# Design review: a nanobody against a DUF4242 domain-containing protein

The target is a DUF4242 domain-containing protein from Rhodobacterales, and the binder is a nanobody. The structures and binding outcomes described here are all computed; plausible as they are, none has been measured.

Target sequence: MKYAVYTKWVWPNGVPSAEEMQARHRAVKSKTKAENILWWQIDENTHQSLIVYPSEDAAIEEMAQRDAMRKETIDETGHKMVEETKGPFLSIMADV

Starting binder sequence: EVQLVESGGGLVQAGGSLRLSCVASGIKFHYHAHAWYRQPPGNERDWVATIYFRLTSIADSVKGRFTVSRDNAKNTLYLQMNSLEPEDTATYYCWDPRYNIWGQGTLVTVSS

Predicted starting complex, target first:
């Protein structure tokens, strides 16, 4: 069963540009266990993320690596996670 | 003033190798995303490789032959190009998306 991880992030100095976020996506794409990662902007200082994993186990395995990266990047940029929720998907339209 | 300067291009025979360098000044690479692009003669600029933190991604057309790396102490981004083919002939550019800044480019010519 596919697994969702939602996060919300606040950036004291503003959400990075779309170009910068796309470059980050390109770097992550080859290494991630996720089937998809979506980042969207709420306002000048806030973005949200949804990650689609093929299973809860894939999510658990990758989250340890993501936590290490988050610690280093958060120290440099000052951005912080303000929400996190996760659980199995009930349905994904592309799979039906 | 932020500047990116590429070097290491030149003429090389097919099957050969080159390492390109991109030296940044006025900024630090650190954990930020950076990329290599290339522009073949008469064509659009194509993505080649990206590095973000310790993660790298390589375009399918050069996967297994090219690698990207970064030396933060030297503030330098590298592109190692192996098993070069004539189709790899292009001007190679370094890009910093934070400032949307490109280097001047370094020409790589691969002869058959």

Residues are numbered sequentially along each chain, not by an antibody scheme. The starting design sits across two helical stretches of the target, residues 19 to 31 and 65 to 77. CDR2 does much of the work. Its Tyr52, Leu55 and Ser57 meet the first stretch around Arg24 to Lys31, while Phe53 and Arg54 reach Glu72 on the second, Arg54 through a salt bridge. In CDR1, His30 and His32 hydrogen-bond to target Glu76. In CDR3, Trp95, Pro97 and Arg98 lie against target Glu19, Glu20 and Ala23.

1. The first candidate carries Thr56 to Met, in CDR2. With this mutation introduced, the predicted affinity of the binder for the target holds about steady, and the starting design remains the running best. Thr56 reaches target Ser30 through a backbone hydrogen bond, and Met56 keeps it. The side chain probably matters little here because the contact belongs to the backbone.

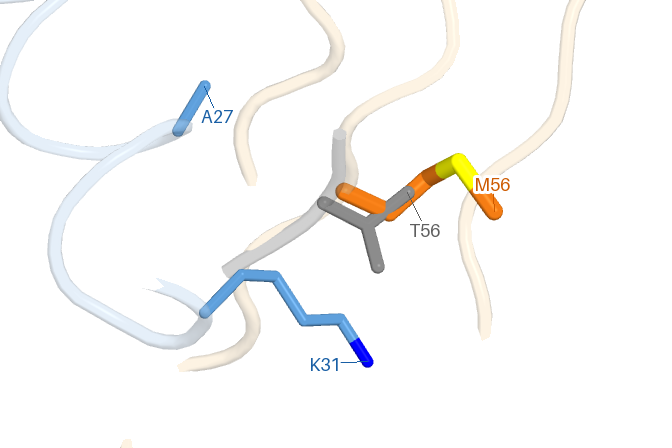
Thr56 to Met near target Ala27 and Lys31, with the old side chain in gray, the new one in orange and the target's residues in blue. Only one of the repeated predictions is pictured each time, with dashes for its possible hydrogen bonds; the description keeps to bonds found in a majority of the models.

2. This candidate carries Phe53 to Trp, in CDR2. The modeled complex suggests that the mutation, versus the running best, greatly tightens binding to the target, so Trp53 is carried forward. Phe53 touches target Met69 and Glu72. Trp53 covers those two plus Gln65 and Ala68, and adds a hydrogen bond to Glu72. A likely reason is that the larger aromatic side chain covers more of the helix while also offering a polar group beside an acidic residue.

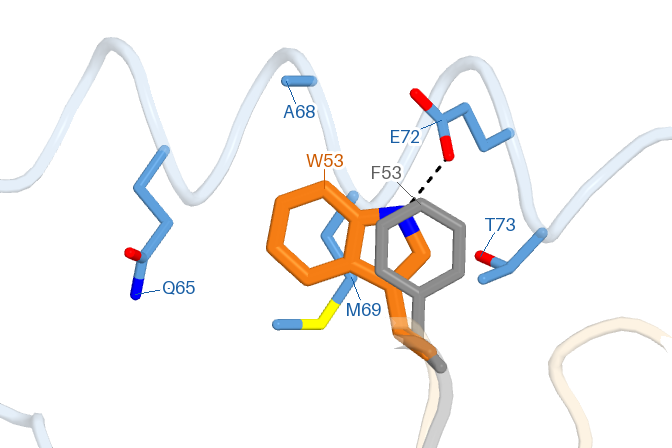
Phe53 to Trp beside target Gln65, Ala68, Met69, Glu72 and Thr73.

3. Four mutations come together here: Tyr52 to Lys, Trp53 to Asn and Leu55 to Phe in CDR2, and Pro97 to Tyr in CDR3. Against the running best, they are predicted to leave the binder a far poorer binder, and none is kept. Before the change, Tyr52 lies on target Arg24, Val28 and Met69, Trp53 on the second helix, Leu55 on Ala27, Val28 and Lys31, and Pro97 on Glu20 and Ala23. The model gives no reliable placement for the new side chains, so the contacts cannot say which mutation does the harm.

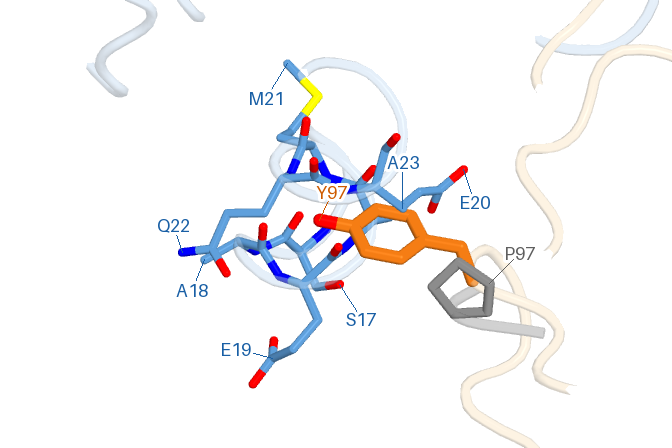
Pro97 to Tyr, laid onto the earlier design's pose, near target Glu19, Glu20 and Ala23.

4. The next candidate combines Tyr31 to Phe in CDR1 with Arg54 to His and Ser57 to Leu in CDR2. In this variant, the interaction with the target is predicted to be much weakened, and the running best stands. There, Tyr31 touches target Glu72 and Thr73 and its side chain hydrogen-bonds to the backbone of Thr73; Arg54 forms a salt bridge with Glu72; and the Ser57 side chain hydrogen-bonds to the backbone of Arg26. The variant's own arrangement is too uncertain to read, so the cause stays open among the three.

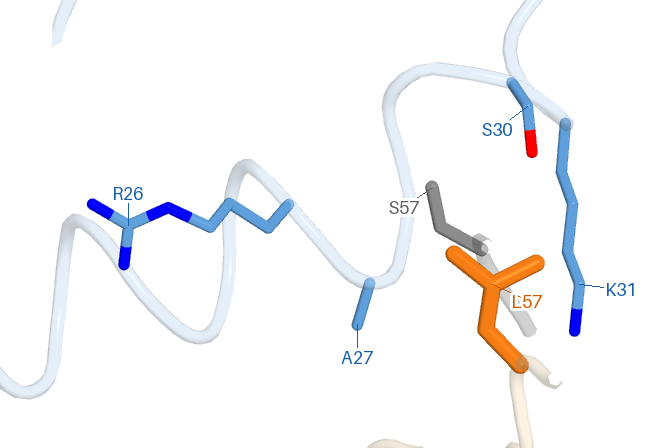
Ser57 to Leu near target Arg26, Ala27, Ser30 and Lys31.

5. Here Tyr31 to Leu in CDR1, Tyr52 to Trp in CDR2 and Arg98 to Gln in CDR3 are made together. Following these mutations, the target is predicted to be bound better than by the running best, and all three are carried forward. Leu31 gives up the contacts with target Glu72 and Thr73 and touches Glu76 instead, while Trp52 keeps the contacts of Tyr52. The clearest gain is at position 98: Arg98 only lies against Glu20, whereas Gln98 also meets Pro16 and hydrogen-bonds to both the side chain and the backbone of Ser17. Those polar contacts may explain the improvement, but the three mutations are not separated.

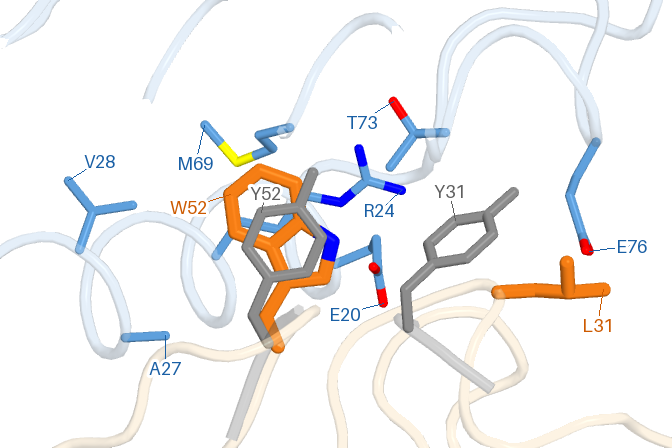
Tyr52 to Trp and Tyr31 to Leu near target Arg24, Val28, Met69, Thr73 and Glu76.

6. This candidate carries Leu31 to Phe in CDR1, Trp53 to Phe and Ser57 to Met in CDR2, and Gln98 to Tyr in CDR3. With them introduced, the predicted affinity of the binder for the target falls sharply, and none is kept. Phe31 gains contact with target Thr77, but Phe53 lacks the hydrogen bond to Glu72, Met57 lacks the one to the Arg26 backbone, and Tyr98 loses both to Ser17. The loss of several polar contacts at once probably contributes, though no single mutation can be blamed.

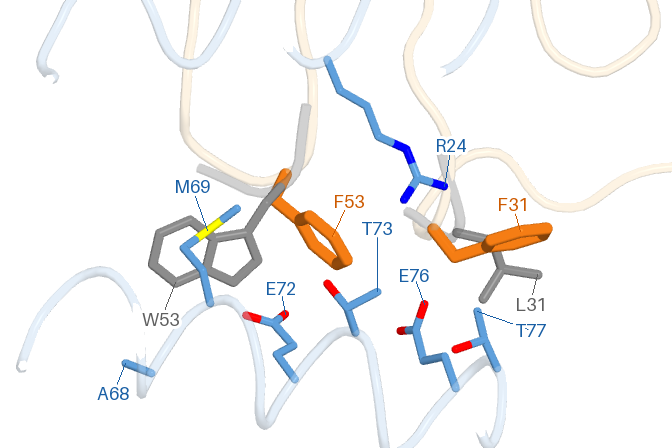
Trp53 to Phe and Leu31 to Phe near target Met69, Glu72, Thr73, Glu76 and Thr77.

7. A single mutation follows in CDR1, His32 to Tyr. The modeled complex suggests that it, versus the running best, does not appreciably change binding to the target, and His32 stays. Both side chains rest against target Glu20. One aromatic ring replaces another over the same residue, which fits the flat result.

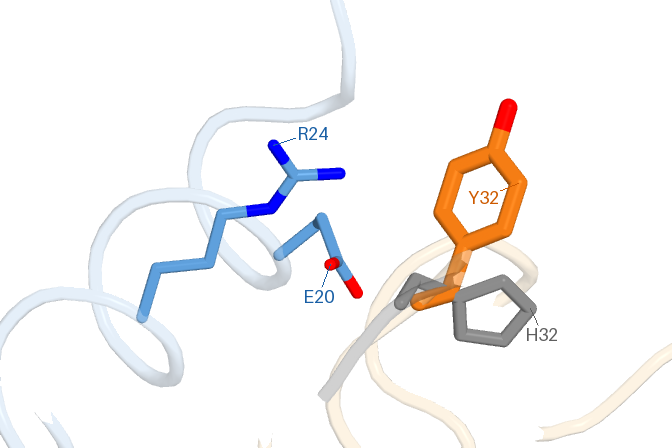
His32 to Tyr near target Glu20 and Arg24.

8. The next four mutations are Leu55 to Val and Ser57 to Ile in CDR2, with Pro97 to Phe and Gln98 to Arg in CDR3. Against the running best, they are predicted to leave the binder a far poorer binder, and they are dropped. In the running best, Leu55 covers target Ala27, Val28 and Lys31, Ser57 hydrogen-bonds to the Arg26 backbone, Pro97 sits over Glu19, Glu20 and Ala23 with a backbone hydrogen bond to Ser17, and Gln98 holds Ser17 as well. The variant's interface is not modeled with enough confidence to show which of these fails first.

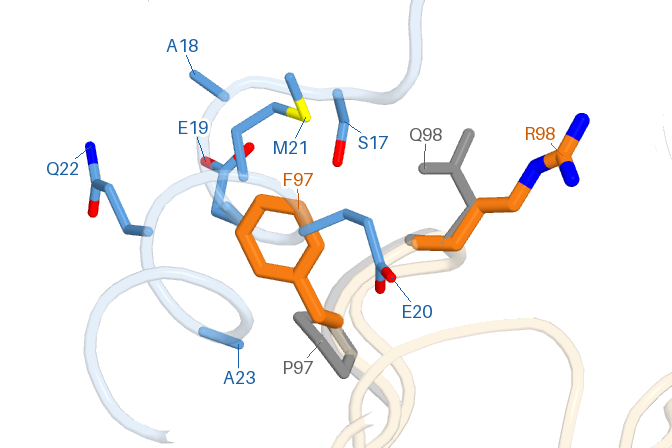
Pro97 to Phe and Gln98 to Arg, laid onto the earlier design's pose, near target Ser17, Glu19, Glu20 and Ala23.

9. This candidate joins His30 to Arg and His32 to Tyr in CDR1 with Leu55 to Tyr and Ser57 to Ala in CDR2. In this variant, the interaction with the target is predicted to be strengthened, and all four mutations are carried forward. Arg30 forms a salt bridge with target Glu76 and hydrogen-bonds to the backbone of Glu72. Tyr55 keeps the contacts of Leu55 and adds Gln65. Ala57 loses the hydrogen bond to Arg26 but rests on Ala27. A positive charge placed among acidic residues is a plausible contributor; Tyr32 did little when tried alone, and the other shares are unresolved.

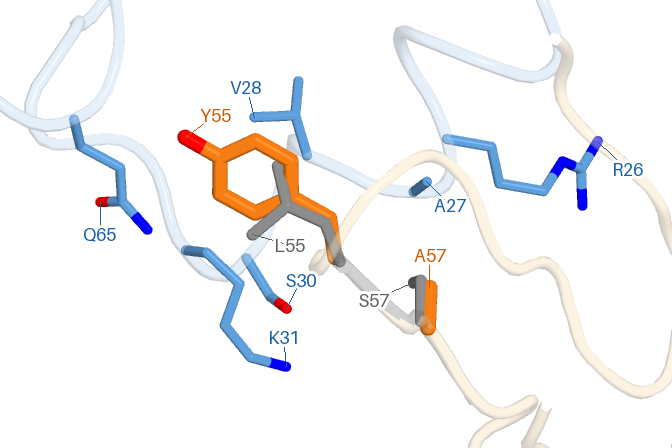
Leu55 to Tyr and Ser57 to Ala near target Arg26, Ala27, Val28, Lys31 and Gln65.

10. Tyr32 to His, in CDR1, is tried by itself. Following this mutation, the target is predicted to be bound about as well as by the running best, which keeps Tyr32. Both side chains touch target Glu20. A salt bridge between the binder's Lys28 and target Glu76 disappears, apparently at little cost.

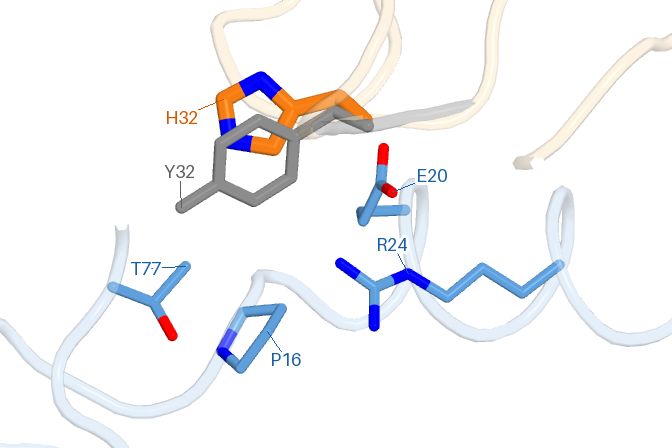
Tyr32 to His near target Pro16, Glu20, Arg24 and Thr77.

11. Three CDR2 mutations are combined: Trp53 to Leu, Arg54 to Lys and Thr56 to Ser. With them introduced, the predicted affinity of the binder for the target holds about steady, and none is carried forward. Leu53 covers less of the second helix than Trp53 and lacks its hydrogen bond to Glu72, and Lys54 turns from Glu72 to Gln65. Ser56 keeps the backbone hydrogen bond to Lys31. Meanwhile the binder's Arg30 gains a salt bridge with Glu72, which may offset part of the loss by restoring a charge pair there.

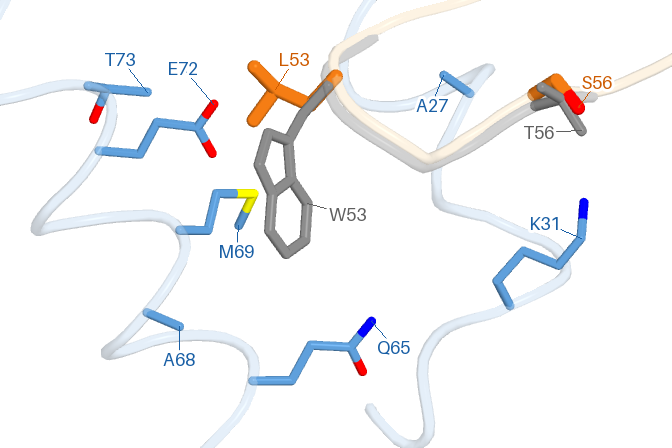
Trp53 to Leu and Thr56 to Ser near target Ala27, Lys31, Met69, Glu72 and Thr73.

12. One CDR1 mutation is made, Leu31 to Ala. The modeled complex suggests that it, versus the running best, tightens binding to the target, and Ala31 is carried forward. Leu31 touches target Glu76. Ala31 touches Thr73 instead, and its backbone hydrogen-bonds to Arg24 and Glu76. Nearby, the Phe29 backbone also hydrogen-bonds to Glu76, and the salt bridge of Arg30 moves from Glu76 to Asp75. The smaller side chain may let the loop backbone come closer to the target.

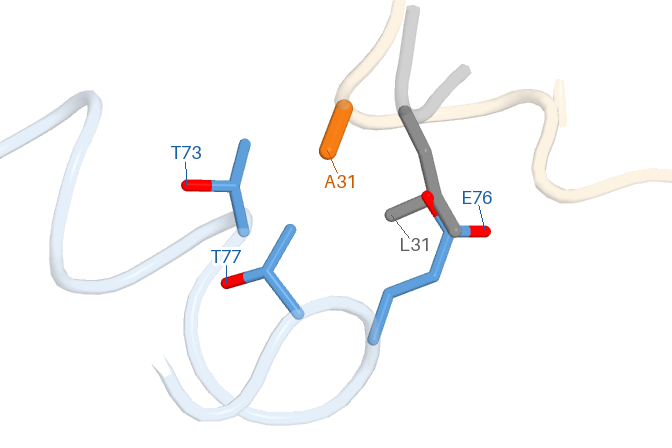
Leu31 to Ala near target Thr73, Glu76 and Thr77.

13. The mutation here is Tyr55 to Phe, in CDR2. Against the running best, it is predicted to leave the binder an essentially unchanged binder, and Tyr55 stays. Phe55 loses the hydrogen bond to target Gln65 but still touches that residue, along with Ala27, Val28 and Lys31. The aromatic ring, which both residues share, probably supplies most of what this position contributes.

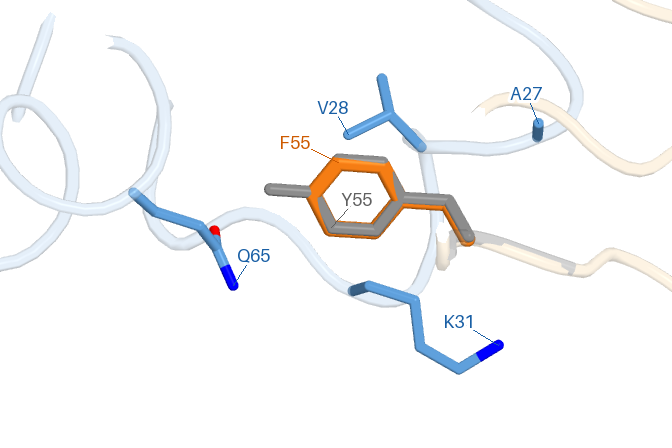
Tyr55 to Phe near target Ala27, Val28, Lys31 and Gln65.

14. Ala31 to Ile in CDR1, Arg54 to Leu in CDR2 and Trp95 to Leu in CDR3 are made together. In this variant, the interaction with the target is predicted to be much weakened, and the running best stands. Ile31 touches target Thr73, Glu76 and Thr77 but loses the backbone hydrogen bonds of Ala31. Leu54 and Leu95 make no lasting contact, where Arg54 had paired with Glu72 and Trp95 had covered Glu19. Losing the positive charge opposite Glu72 is one likely factor, not an isolated one.

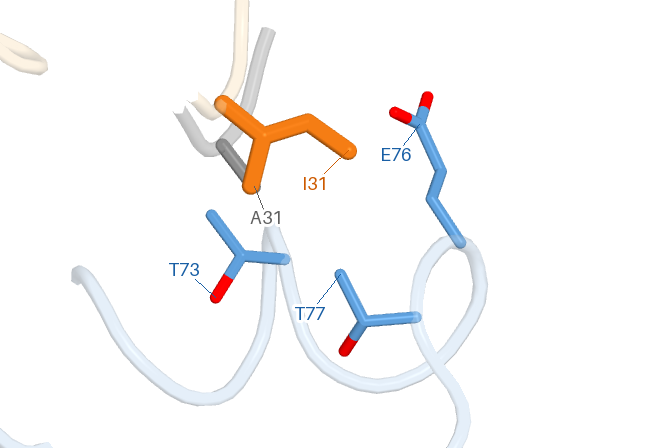
Ala31 to Ile near target Thr73, Glu76 and Thr77.

15. Tyr32 to His returns, now beside Ala31. Following this mutation, the target is predicted to be bound worse than by the running best, so Tyr32 is retained. In this setting Tyr32 touches both target Glu20 and Thr77, and His32 reaches only Glu20. The Phe29 backbone hydrogen bond to Glu76 and the Arg30 hydrogen bond to the Glu72 backbone are also lost. The smaller His side chain may simply reach less far; beside Leu31, Tyr32 had no Thr77 contact to lose.

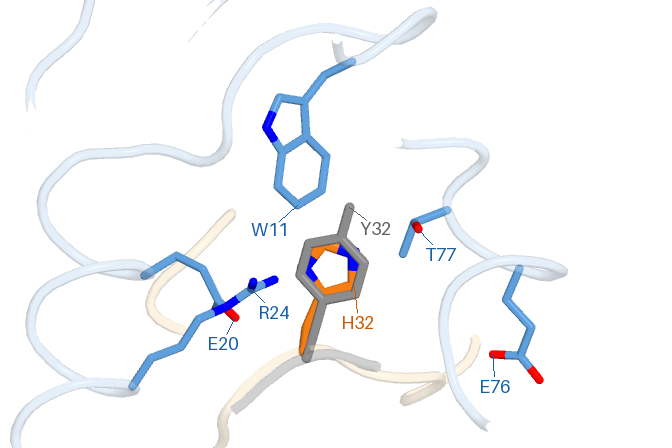
Tyr32 to His, beside Ala31, near target Glu20, Arg24, Glu76 and Thr77.

16. Position 32 changes again, this time Tyr32 to Glu. With this mutation introduced, the predicted affinity of the binder for the target falls, and Tyr32 stays. Glu32 still lies near target Glu20 but no longer touches Thr77, and the backbone hydrogen bonds from Phe29 and Arg30 to Glu76 are gone. Arg30 regains a salt bridge with Glu76, evidently not enough to compensate. Placing a negative charge beside acidic Glu20 is likely unfavorable.

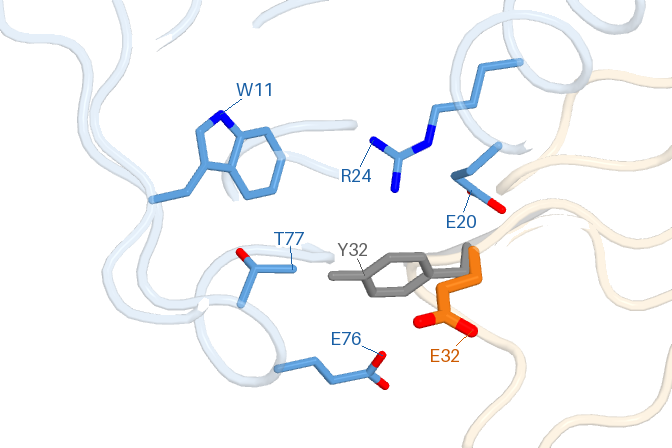
Tyr32 to Glu near target Glu20, Arg24, Glu76 and Thr77.

17. This candidate carries Ala31 to His in CDR1, Thr56 to Val and Ala57 to Val in CDR2, and Gln98 to Val in CDR3. The modeled complex suggests that these mutations, versus the running best, greatly loosen binding to the target, and none is kept. His31 touches target Glu76 but loses the backbone hydrogen bonds of Ala31. Val56 keeps its backbone hydrogen bond to Lys31, and Val57 still meets Arg26. Val98 retains only Glu20, since its nonpolar side chain cannot replace the hydrogen bonds of Gln98 to Ser17. That loss probably contributes, alongside the changes in CDR1.

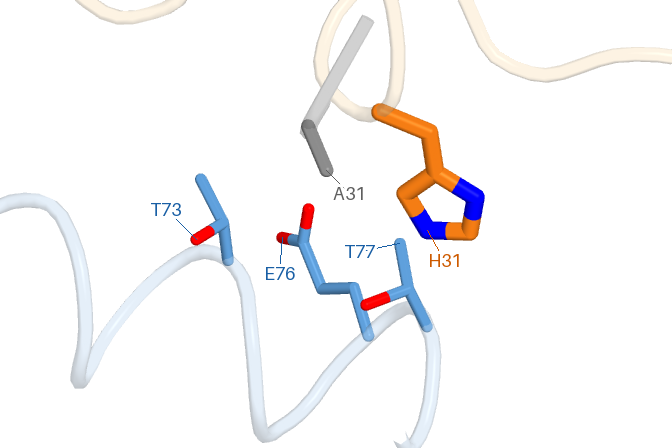
Ala31 to His near target Thr73, Glu76 and Thr77.

18. Ala31 to Leu in CDR1 is combined with Trp53 to Gln, Tyr55 to Phe and Thr56 to Ser in CDR2. Against the running best, they are predicted to leave the binder a poorer binder, and none is adopted. Leu31 loses the backbone hydrogen bonds of Ala31, Gln53 keeps only Met69 of the four target residues under Trp53, and Ser56 has just slight contact with Ala27 and Lys31. Phe55 still covers its patch and was nearly neutral alone. The reduced coverage by Gln53 and the bulkier Leu31 are the likelier causes, though they are not separated.

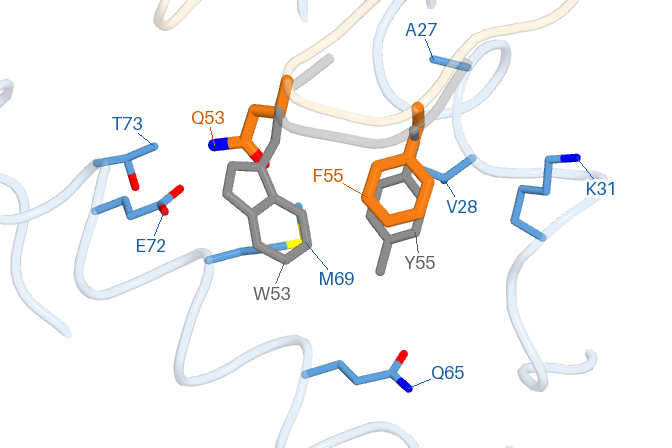
Tyr55 to Phe and Trp53 to Gln near target Val28, Lys31, Gln65, Met69 and Glu72.

The best design overall is the one that introduced Ala31. It differs from the start by Arg30, Ala31, Tyr32, Trp52, Trp53, Tyr55, Ala57 and Gln98, and is predicted to bind far better than the starting design.

Final binder sequence: EVQLVESGGGLVQAGGSLRLSCVASGIKFRAYAHAWYRQPPGNERDWVATIWWRYTAIADSVKGRFTVSRDNAKNTLYLQMNSLEPEDTATYYCWDPQYNIWGQGTLVTVSS

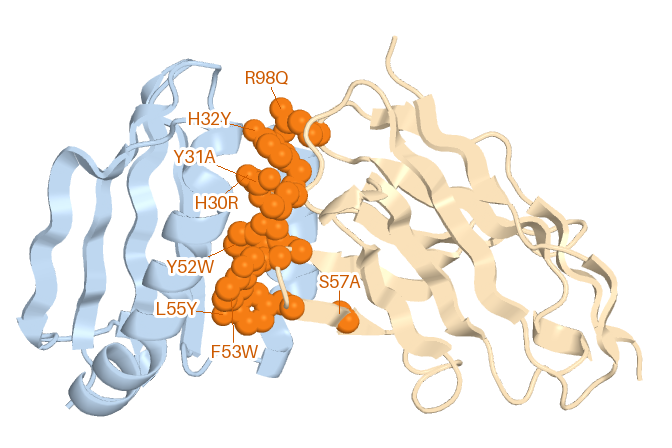
The whole final complex, with the target in pale blue, the binder in pale orange and the side chains that differ from the start as orange spheres.

What this target wants from a binder, as far as the predictions go, is a broad aromatic CDR2 across its two helical stretches, with positive charge near its acidic residues. Position 53 carries the clearest single gain: Trp is favored over Phe beside Met69 and Glu72, although Leu was tolerated in one combination. Position 55 favors an aromatic ring against Ala27, Val28 and Lys31, with Tyr and Phe nearly equivalent. Trp52 belongs to an improved combination, but its own share is unknown.

Position 54 appears to want a positive charge facing Glu72. Arg is kept throughout and Lys was tolerated in a group, while His and Leu appear only in much weaker combinations. Arg30 suits the acidic patch of Glu72, Asp75 and Glu76, again on grouped evidence.

In CDR1, the predictions favor a small residue at position 31, where Ala beats Leu directly and lets the backbone engage Glu76. With Ala31 in place, position 32 favors Tyr over His or Glu, and a negative charge near Glu20 is best avoided. In CDR3, Gln98 is favored for its polar hold on Ser17; Tyr, Arg and Val there all came in much weaker groups. Pro97 and Trp95 are best left alone, since their replacements were tried only in groups that lost heavily.

Position 56 mainly contributes through its backbone, so its side chain offers little to gain. Position 57 is best kept small: Ser and Ala both appear in good designs, whereas Leu, Met, Ile and Val occur only in much poorer combinations, none tested alone.